Minibinder design against the bacterial ribonuclease VapC

The target was the bacterial ribonuclease VapC: MRAYLDSDILIWHLRGEIRALDFIRSLQDSHAYALWIGALQRAEIIFFMRPSEEADTLLFLSEFKTAPVDQVIVDEAGSLYRRWRPSHGIDINDAILAATVMRTGGTLFTLNSKHYPMPGIVVKKAW

The starting binder was an 82-residue miniprotein: SEQEAEYEEEFAEFMSEQGREYFAFLRELDARAGELSKEEEDALHAEFKAESNAKQAAFFEYMKAKGAGEFLEEFYGNVFNQ

Structure prediction before any mutation:
Amino acid sequence: MRAYLDSDILIWHLRGEIRALDFIRSLQDSHAYALWIGALQRAEIIFFMRPSEEADTLLFLSEFKTAPVDQVIVDEAGSLYRRWRPSHGIDINDAILAATVMRTGGTLFTLNSKHYPMPGIVVKKAW
Amino acid sequence: SEQEAEYEEEFAEFMSEQGREYFAFLRELDARAGELSKEEEDALHAEFKAESNAKQAAFFEYMKAKGAGEFLEEFYGNVFNQ
């Protein structure tokens, strides 16, 4: 099963939050999940990491597969964004991640599940 | 186990199909933009959601009949009731 981790979980882990570490280890120990991130969630980490953090950050990210974003996913995310932005304030990154998850039938783990109200998405709060 | 992996694959295929149906539905709403009031769009969306929920319920009963009940409750149960 694909477990997609939203960037908020990854950022808290990189900041030393023990709940994020324990959660990620619980997924790895389950053997039920393959760890995935969206391309834009990876970008949120890569674009803003400090030079002193780069080696450890890349080592950590090497545990995840990164889902590509193609035209179909972008067009589908656009439909989600137009439908759900007025009521739930989702952003483009939320929409692309949601379309990615829905296209693959995976599970999305996040701290902000209210941004993923779509029918047909499996969303769980990490903690 | 090999059986749990089959349950996971079957569930993932079901969920991805539900996603494709929802995107097709949204494309249909977009094609009718300007023909529908907000209230009419909301009613169509609510109807789609009710049909989708019924398909999910039927799929859950099918999976329970195959012995996947604990798998569904452990990983997916509470998400579908929100």

All structures were predicted, and effects on binding were judged by a model's scoring of the interface, with nothing measured experimentally.

The first candidate combined L26M, Y76L and V79L, and it scored below the starting design. In that design, binder L26 on helix 1 lay against target S79 and R83. On helix 3, binder V79 rested on target V122, while binder Y76 only grazed target V122 and K124. The edited binder could not be placed with confidence, so the loss could not be traced to any one edit. The starting design remained the incumbent.

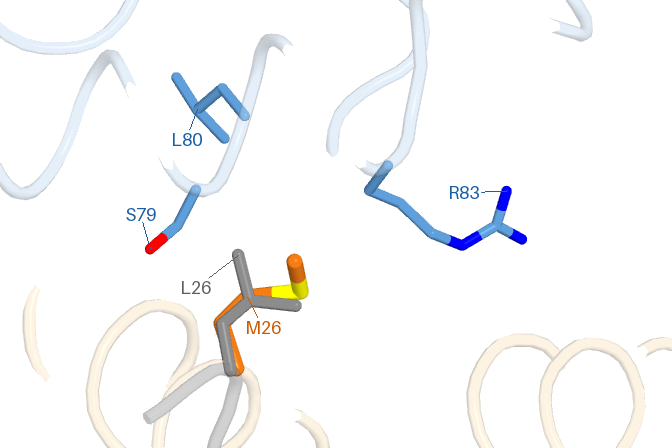
L26M is shown with the old side chain in gray, the new one in orange, and target S79, L80 and R83 in blue. Dashes in these pictures mark polar contacts in a single prediction; the discussion ignores those that don't recur across predictions.

F23L, on helix 1, came out ahead in the prediction and became the incumbent. Leucine touched the same target residues as phenylalanine had: E76, L80, A99 and M102. Nearby, binder R20 gained a hydrogen bond to the backbone of target R103, and binder R27 met target D75 and E76, although contacts with target M1, G105 and P119 were lost elsewhere. The smaller aliphatic side chain may have let the helix settle more comfortably against this largely hydrophobic patch.

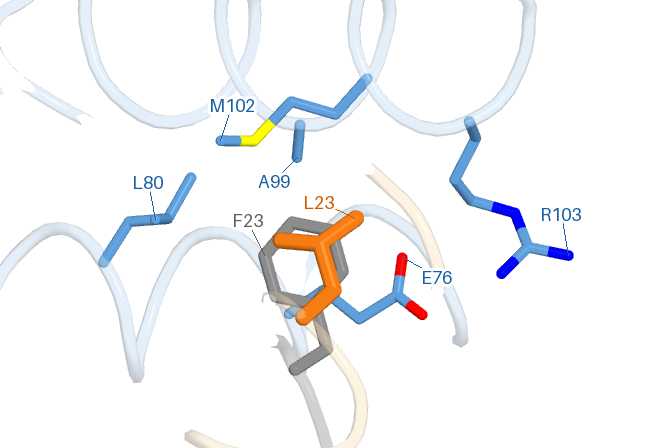
F23L is shown among target E76, L80, A99, M102 and R103.

With L26A, the score stayed about level, and the edit was not kept. Binder L26 had leaned on target S79 and L80, which alanine hardly reached. Elsewhere on the helix, binder S16, L23 and D30 picked up contacts with target T104, R103 and S79, respectively. These may have offset the missing leucine, or its packing may have contributed little to begin with.

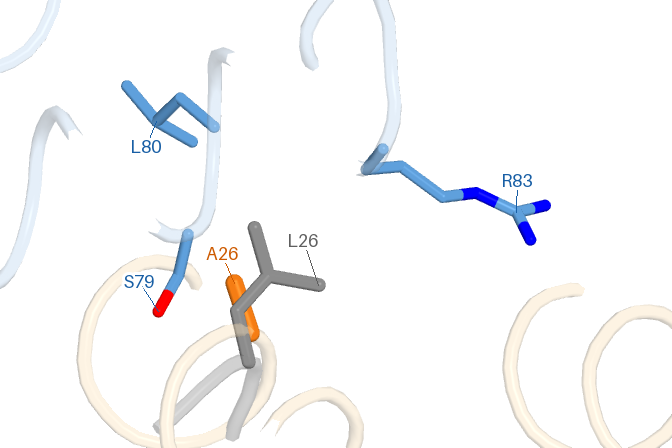
L26A appears beside target S79, L80 and R83.

The next candidate, H45Y on helix 2, was inferior by the score and was dropped. Histidine had sat against target R83 and W84, whereas tyrosine only brushed R83. The salt bridge from binder D42 to target R83 also disappeared, as did the hydrogen bond from binder R20. The larger ring probably could not occupy the histidine's place, and may have disturbed the neighboring charge pair.

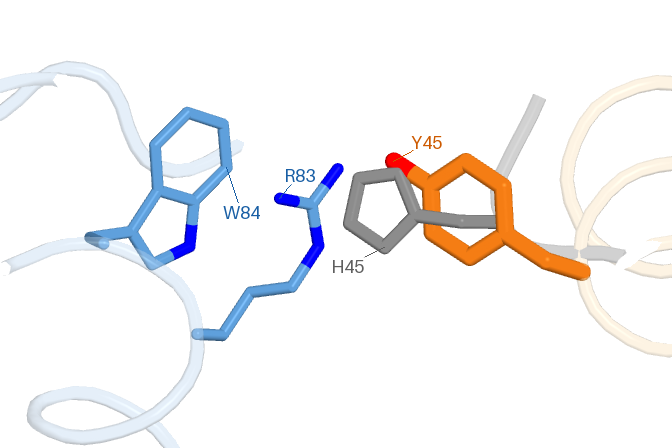
H45Y is drawn with target R83 and W84.

R20Y scored far below the incumbent. Binder R20 had donated a hydrogen bond to the backbone of target R103, and tyrosine made only glancing contact with target M102 and R103. A rigid ring may suit this spot less well than a long, flexible, charged side chain, though the modest change in contacts did not explain so large a drop. Arginine was retained.

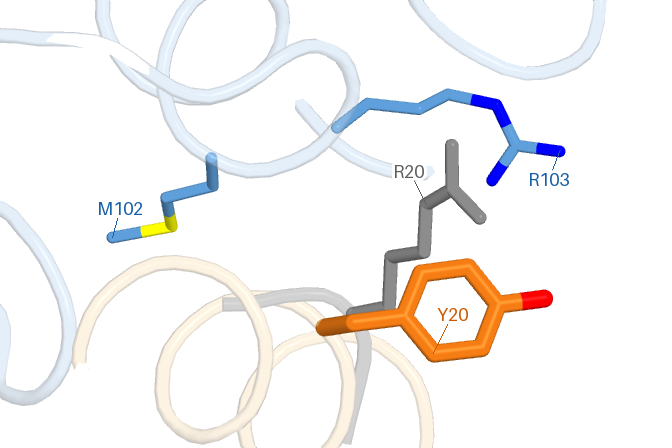
R20Y is shown next to target M102 and R103.

Another tyrosine edit, L23Y, came out far behind in the prediction and was discarded. Binder L23 had nestled among target E76, L80, A99 and M102, and with tyrosine there the model found no reliable arrangement of the complex. A likely reason is that the patch had little room for an aromatic ring extended by a hydroxyl, a group that is also costly to bury without a partner.

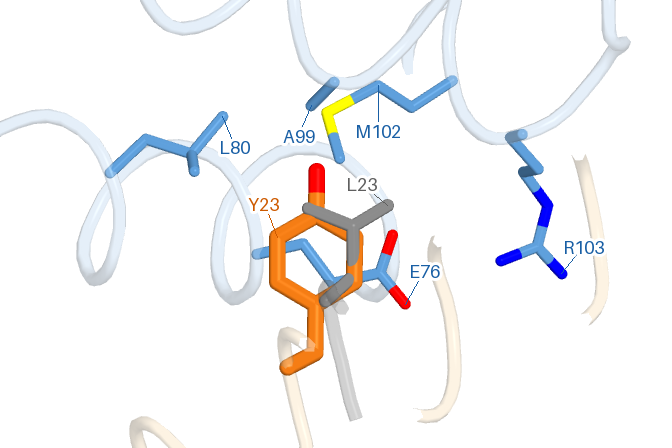
L23Y is drawn against target E76, L80, A99, M102 and R103.

Y22F was far inferior by the score, so the incumbent kept its tyrosine. Binder Y22 had contacted target L80, M118 and P119 while hydrogen bonding to target W84. Phenylalanine, which lacks only the hydroxyl, lost that bond and lay against target W84, M102 and P119. Binder L26 also came away from target L80, and target R83 exchanged binder D42 for D30 as its salt-bridge partner. The hydroxyl seems to have both supplied a polar contact and held the ring in position.

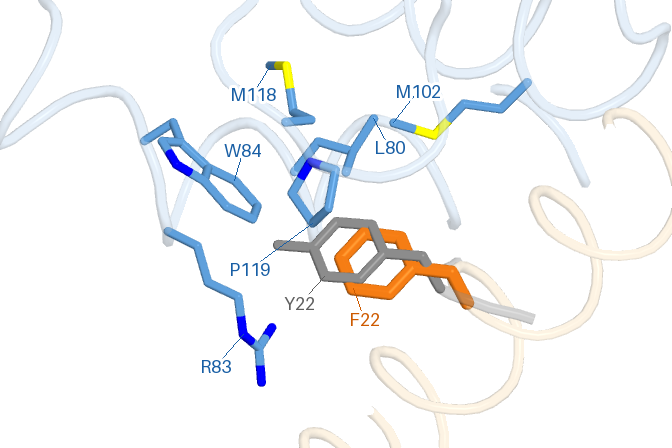
Y22F is surrounded by target L80, R83, W84, M102, M118 and P119.

The candidate carrying G19R scored far below the incumbent and was set aside. Binder G19 had been just within reach of target M102 and G120, and the arginine variant gave no trustworthy placement. Glycine lets a helix approach another surface closely, so a long charged side chain probably crowded the gap.

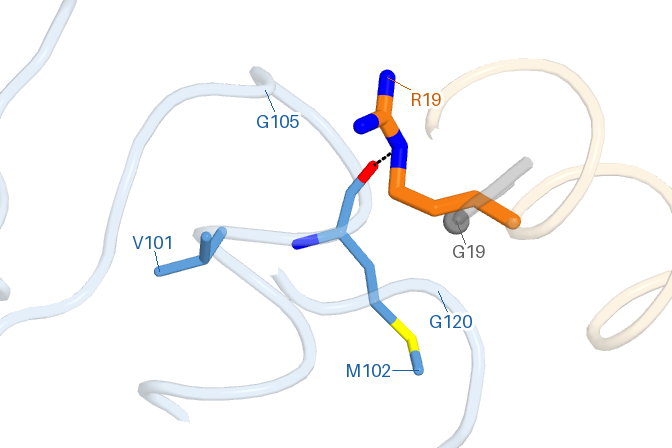
G19R is shown facing target V101, M102, G105 and G120.

Q18R, G19R and Q56M together also came out far behind, and none was kept. This time binder R19 could be placed, touching target M102 and G120 and hydrogen bonding to the M102 backbone. Binder positions 18 and 56, which had skimmed target G120, made no consistent contact. Meanwhile binder M15 left target V122, binder L23 left target L80, and binder R20 lost its hydrogen bond. Making room for arginine at position 19 may have cost more along the helix than its own contacts returned.

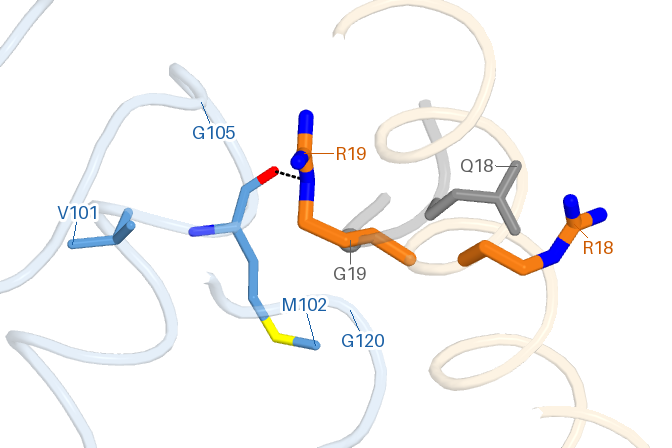
G19R and Q18R appear with target V101, M102, G105 and G120.

F75N, on helix 3, was superior by the score and was carried forward alongside F23L. Binder F75 had rested on target Y33 and formed a backbone hydrogen bond to target K124. Asparagine gave up the aromatic contact but kept the bond, which needs no particular side chain. The adjacent binder Y76 now lay against target K124, suggesting that removing the ring let this stretch sit better on the target's strand. Binder R20 lost its bond to target R103, so that bond was apparently dispensable.

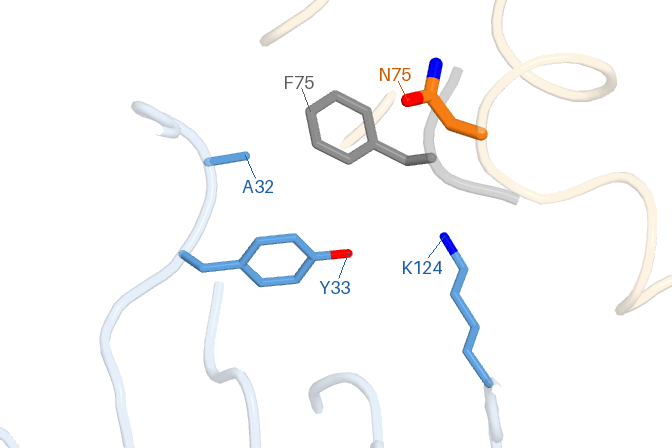
F75N is shown near target A32, Y33 and K124.

A candidate with A12L, H45N and N78L roughly tied with the new incumbent and did not replace it. Binder L12 kept alanine's contact with target M1 and also reached target V122. Binder N45 lost the histidine's contacts with target R83 and W84, and binder position 78 had no lasting contact before or after. Target R83 traded its salt bridge with binder D42 for one with D30 and met binder L26 and L29. Gains and losses may have cancelled.

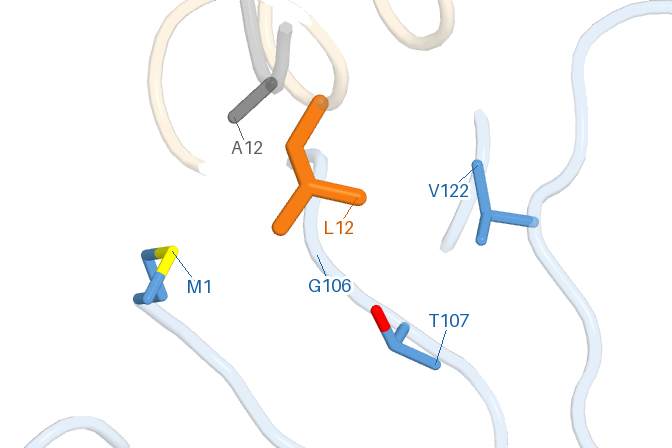
A12L is drawn beside target M1, G106, T107 and V122.

D42E left the score essentially unchanged, and aspartate stayed. Both acids formed a salt bridge with target R83, whose flexible side chain could presumably accommodate the extra methylene. The hydrogen bond from binder R20 to the backbone of target R103 returned, with no evident benefit.

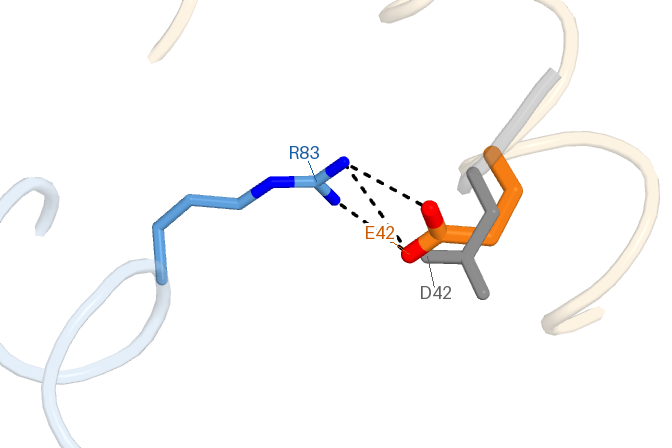
D42E is shown opposite target R83.

The combination of R20S, L26H and R27Q scored far below the incumbent and was rejected. Beforehand, binder R20 had only skirted target M102 and R103, and binder L26 had covered target S79 and L80. Binder R27 had lain along target D75 and E76 and hydrogen bonded to S79, though close to the like charge of target R82. The new complex was too uncertain to interpret. Removing two positive charges while making a hydrophobic position more polar may have been too much for this helix face, but the effects could not be separated.

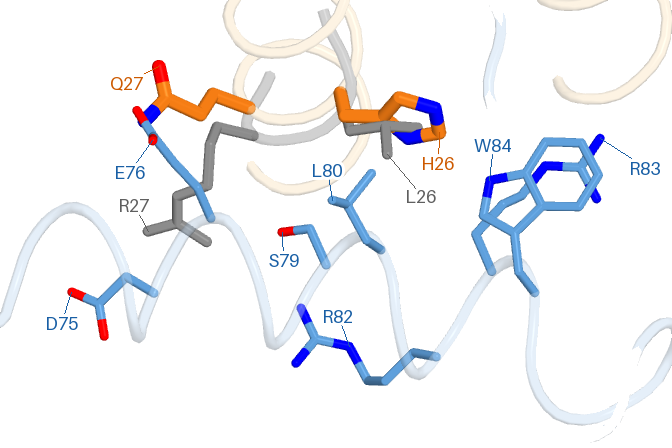
L26H and R27Q appear with target D75, E76, S79, L80, R82, R83 and W84.

G19A, E41Q and K49I came out ahead as a set, and all three entered the incumbent. Binder G19 had made a backbone-to-backbone hydrogen bond with target G120, whereas alanine fitted against target M102 and G120. Binder K49 had scarcely reached target W84, and isoleucine instead settled on target P119. Binder position 41 stayed at the fringe of target R83. Elsewhere, binder Y22 lost contact with target M102, and binder R27 with target D75 and E76. The new nonpolar packing at positions 19 and 49 plausibly explained the gain, although neither edit was tested alone.

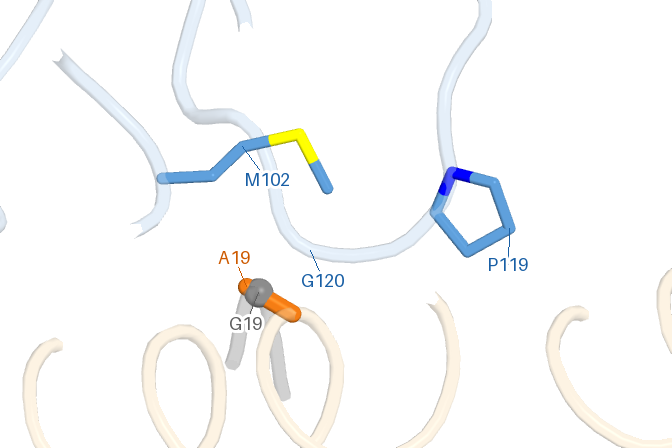
G19A is shown against target M102, P119 and G120.

A19L, L23V and R27F made a candidate that was far inferior by the score, and it was not adopted. Binder L19 touched target M102 and G120, as alanine had. The shorter binder V23 lost target L80 and barely met target E76 and M102, while binder position 27 remained marginal to target E76. Valine probably underfilled the patch that leucine had occupied, and the added bulk at position 19 may also have held the helix away.

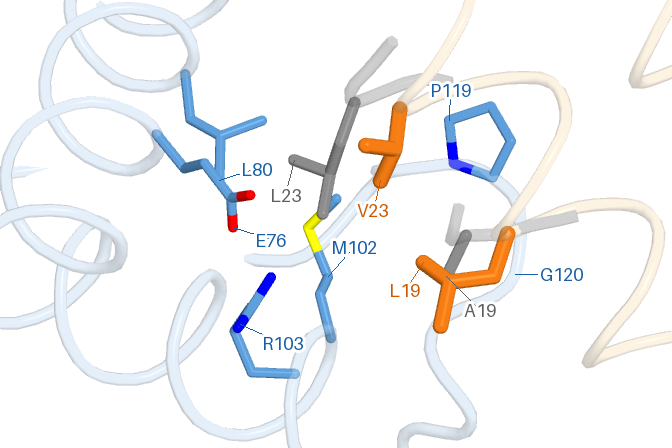
A19L and L23V are drawn with target E76, L80, M102, R103, P119 and G120.

With L23Y, H45Y and N78P, the binder fell far behind in the prediction, and the incumbent stood. Binder L23 had contacted target E76, L80 and M102, binder H45 had contacted target R83 and W84, and binder N78 had hydrogen bonded to the backbone of target V123. No dependable complex emerged for the variant. Both tyrosine edits had already scored lower on their own, and proline, which cannot donate a hydrogen bond, may also have distorted helix 3.

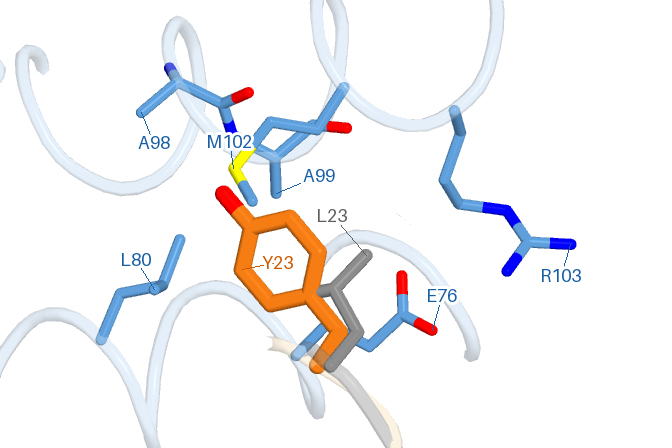
L23Y is shown with the variant laid onto the earlier design's pose, among target E76, L80, A98, A99, M102 and R103.

M15D, L23F and L29R together scored far below the incumbent and were not kept. Binder M15 had lain across target G120 and V122, binder L23 had filled the patch around target L80, and binder L29 had only grazed target R83. The model could not settle on a position for this variant. Aspartate would put a charge against a nonpolar surface, and L23F reversed an earlier gain, so either could have contributed. The effect of L29R was unresolved.

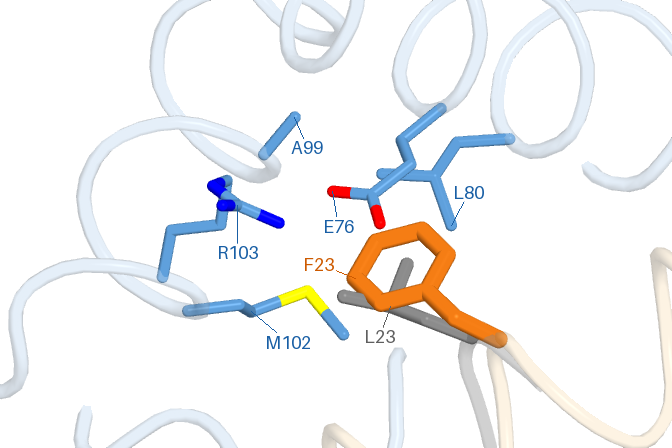
L23F appears among target E76, L80, A99, M102 and R103.

The best design overall carried G19A, F23L, E41Q, K49I and F75N. It scored far above the starting design, and its interface was predicted with confidence.

Its sequence was: SEQEAEYEEEFAEFMSEQAREYLAFLRELDARAGELSKEEQDALHAEFIAESNAKQAAFFEYMKAKGAGEFLEENYGNVFNQ

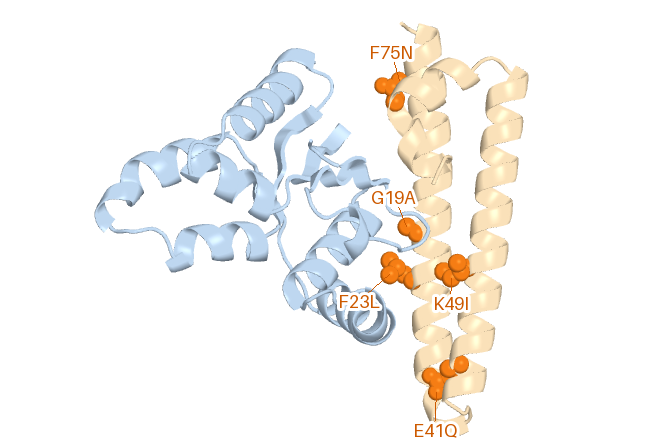
The final complex is shown with the target in pale blue, the binder in pale orange, and the side chains that differ from the start as orange spheres.

Taken together, the predictions favored a binder whose helix 1 fitted closely against the target surface formed by L80, W84, M102 and the M118 to V122 stretch. The clearest preferences were tyrosine at binder position 22, with its hydroxyl bonded to target W84, and leucine at 23, which outscored both phenylalanine and tyrosine. Binder position 19 appeared to need a small residue, with alanine in the best design. Binder F11 and M15 supplied nonpolar cover for target V122, while binder position 26 tolerated alanine.

Around that core, the favored design placed the acidic binder residues D30 and D42 against target R82 and R83, and glutamate served about equally at 42. It kept binder H45 against target R83 and W84 and set the hydrophobic binder I49 on target P119. On helix 3, binder N75, Y76 and N78 met the target strand from V122 to K124 through packing and hydrogen bonds involving the backbone, with asparagine preferred to phenylalanine at 75.

The predictions disfavored arginine at binder position 19, tyrosine at 20 or 45, loss of the hydroxyl at 22, and aromatic rings at 23. Aspartate at 15, leucine at 19, valine at 23 and proline at 78 also looked unpromising, though each was seen only in combination with other edits.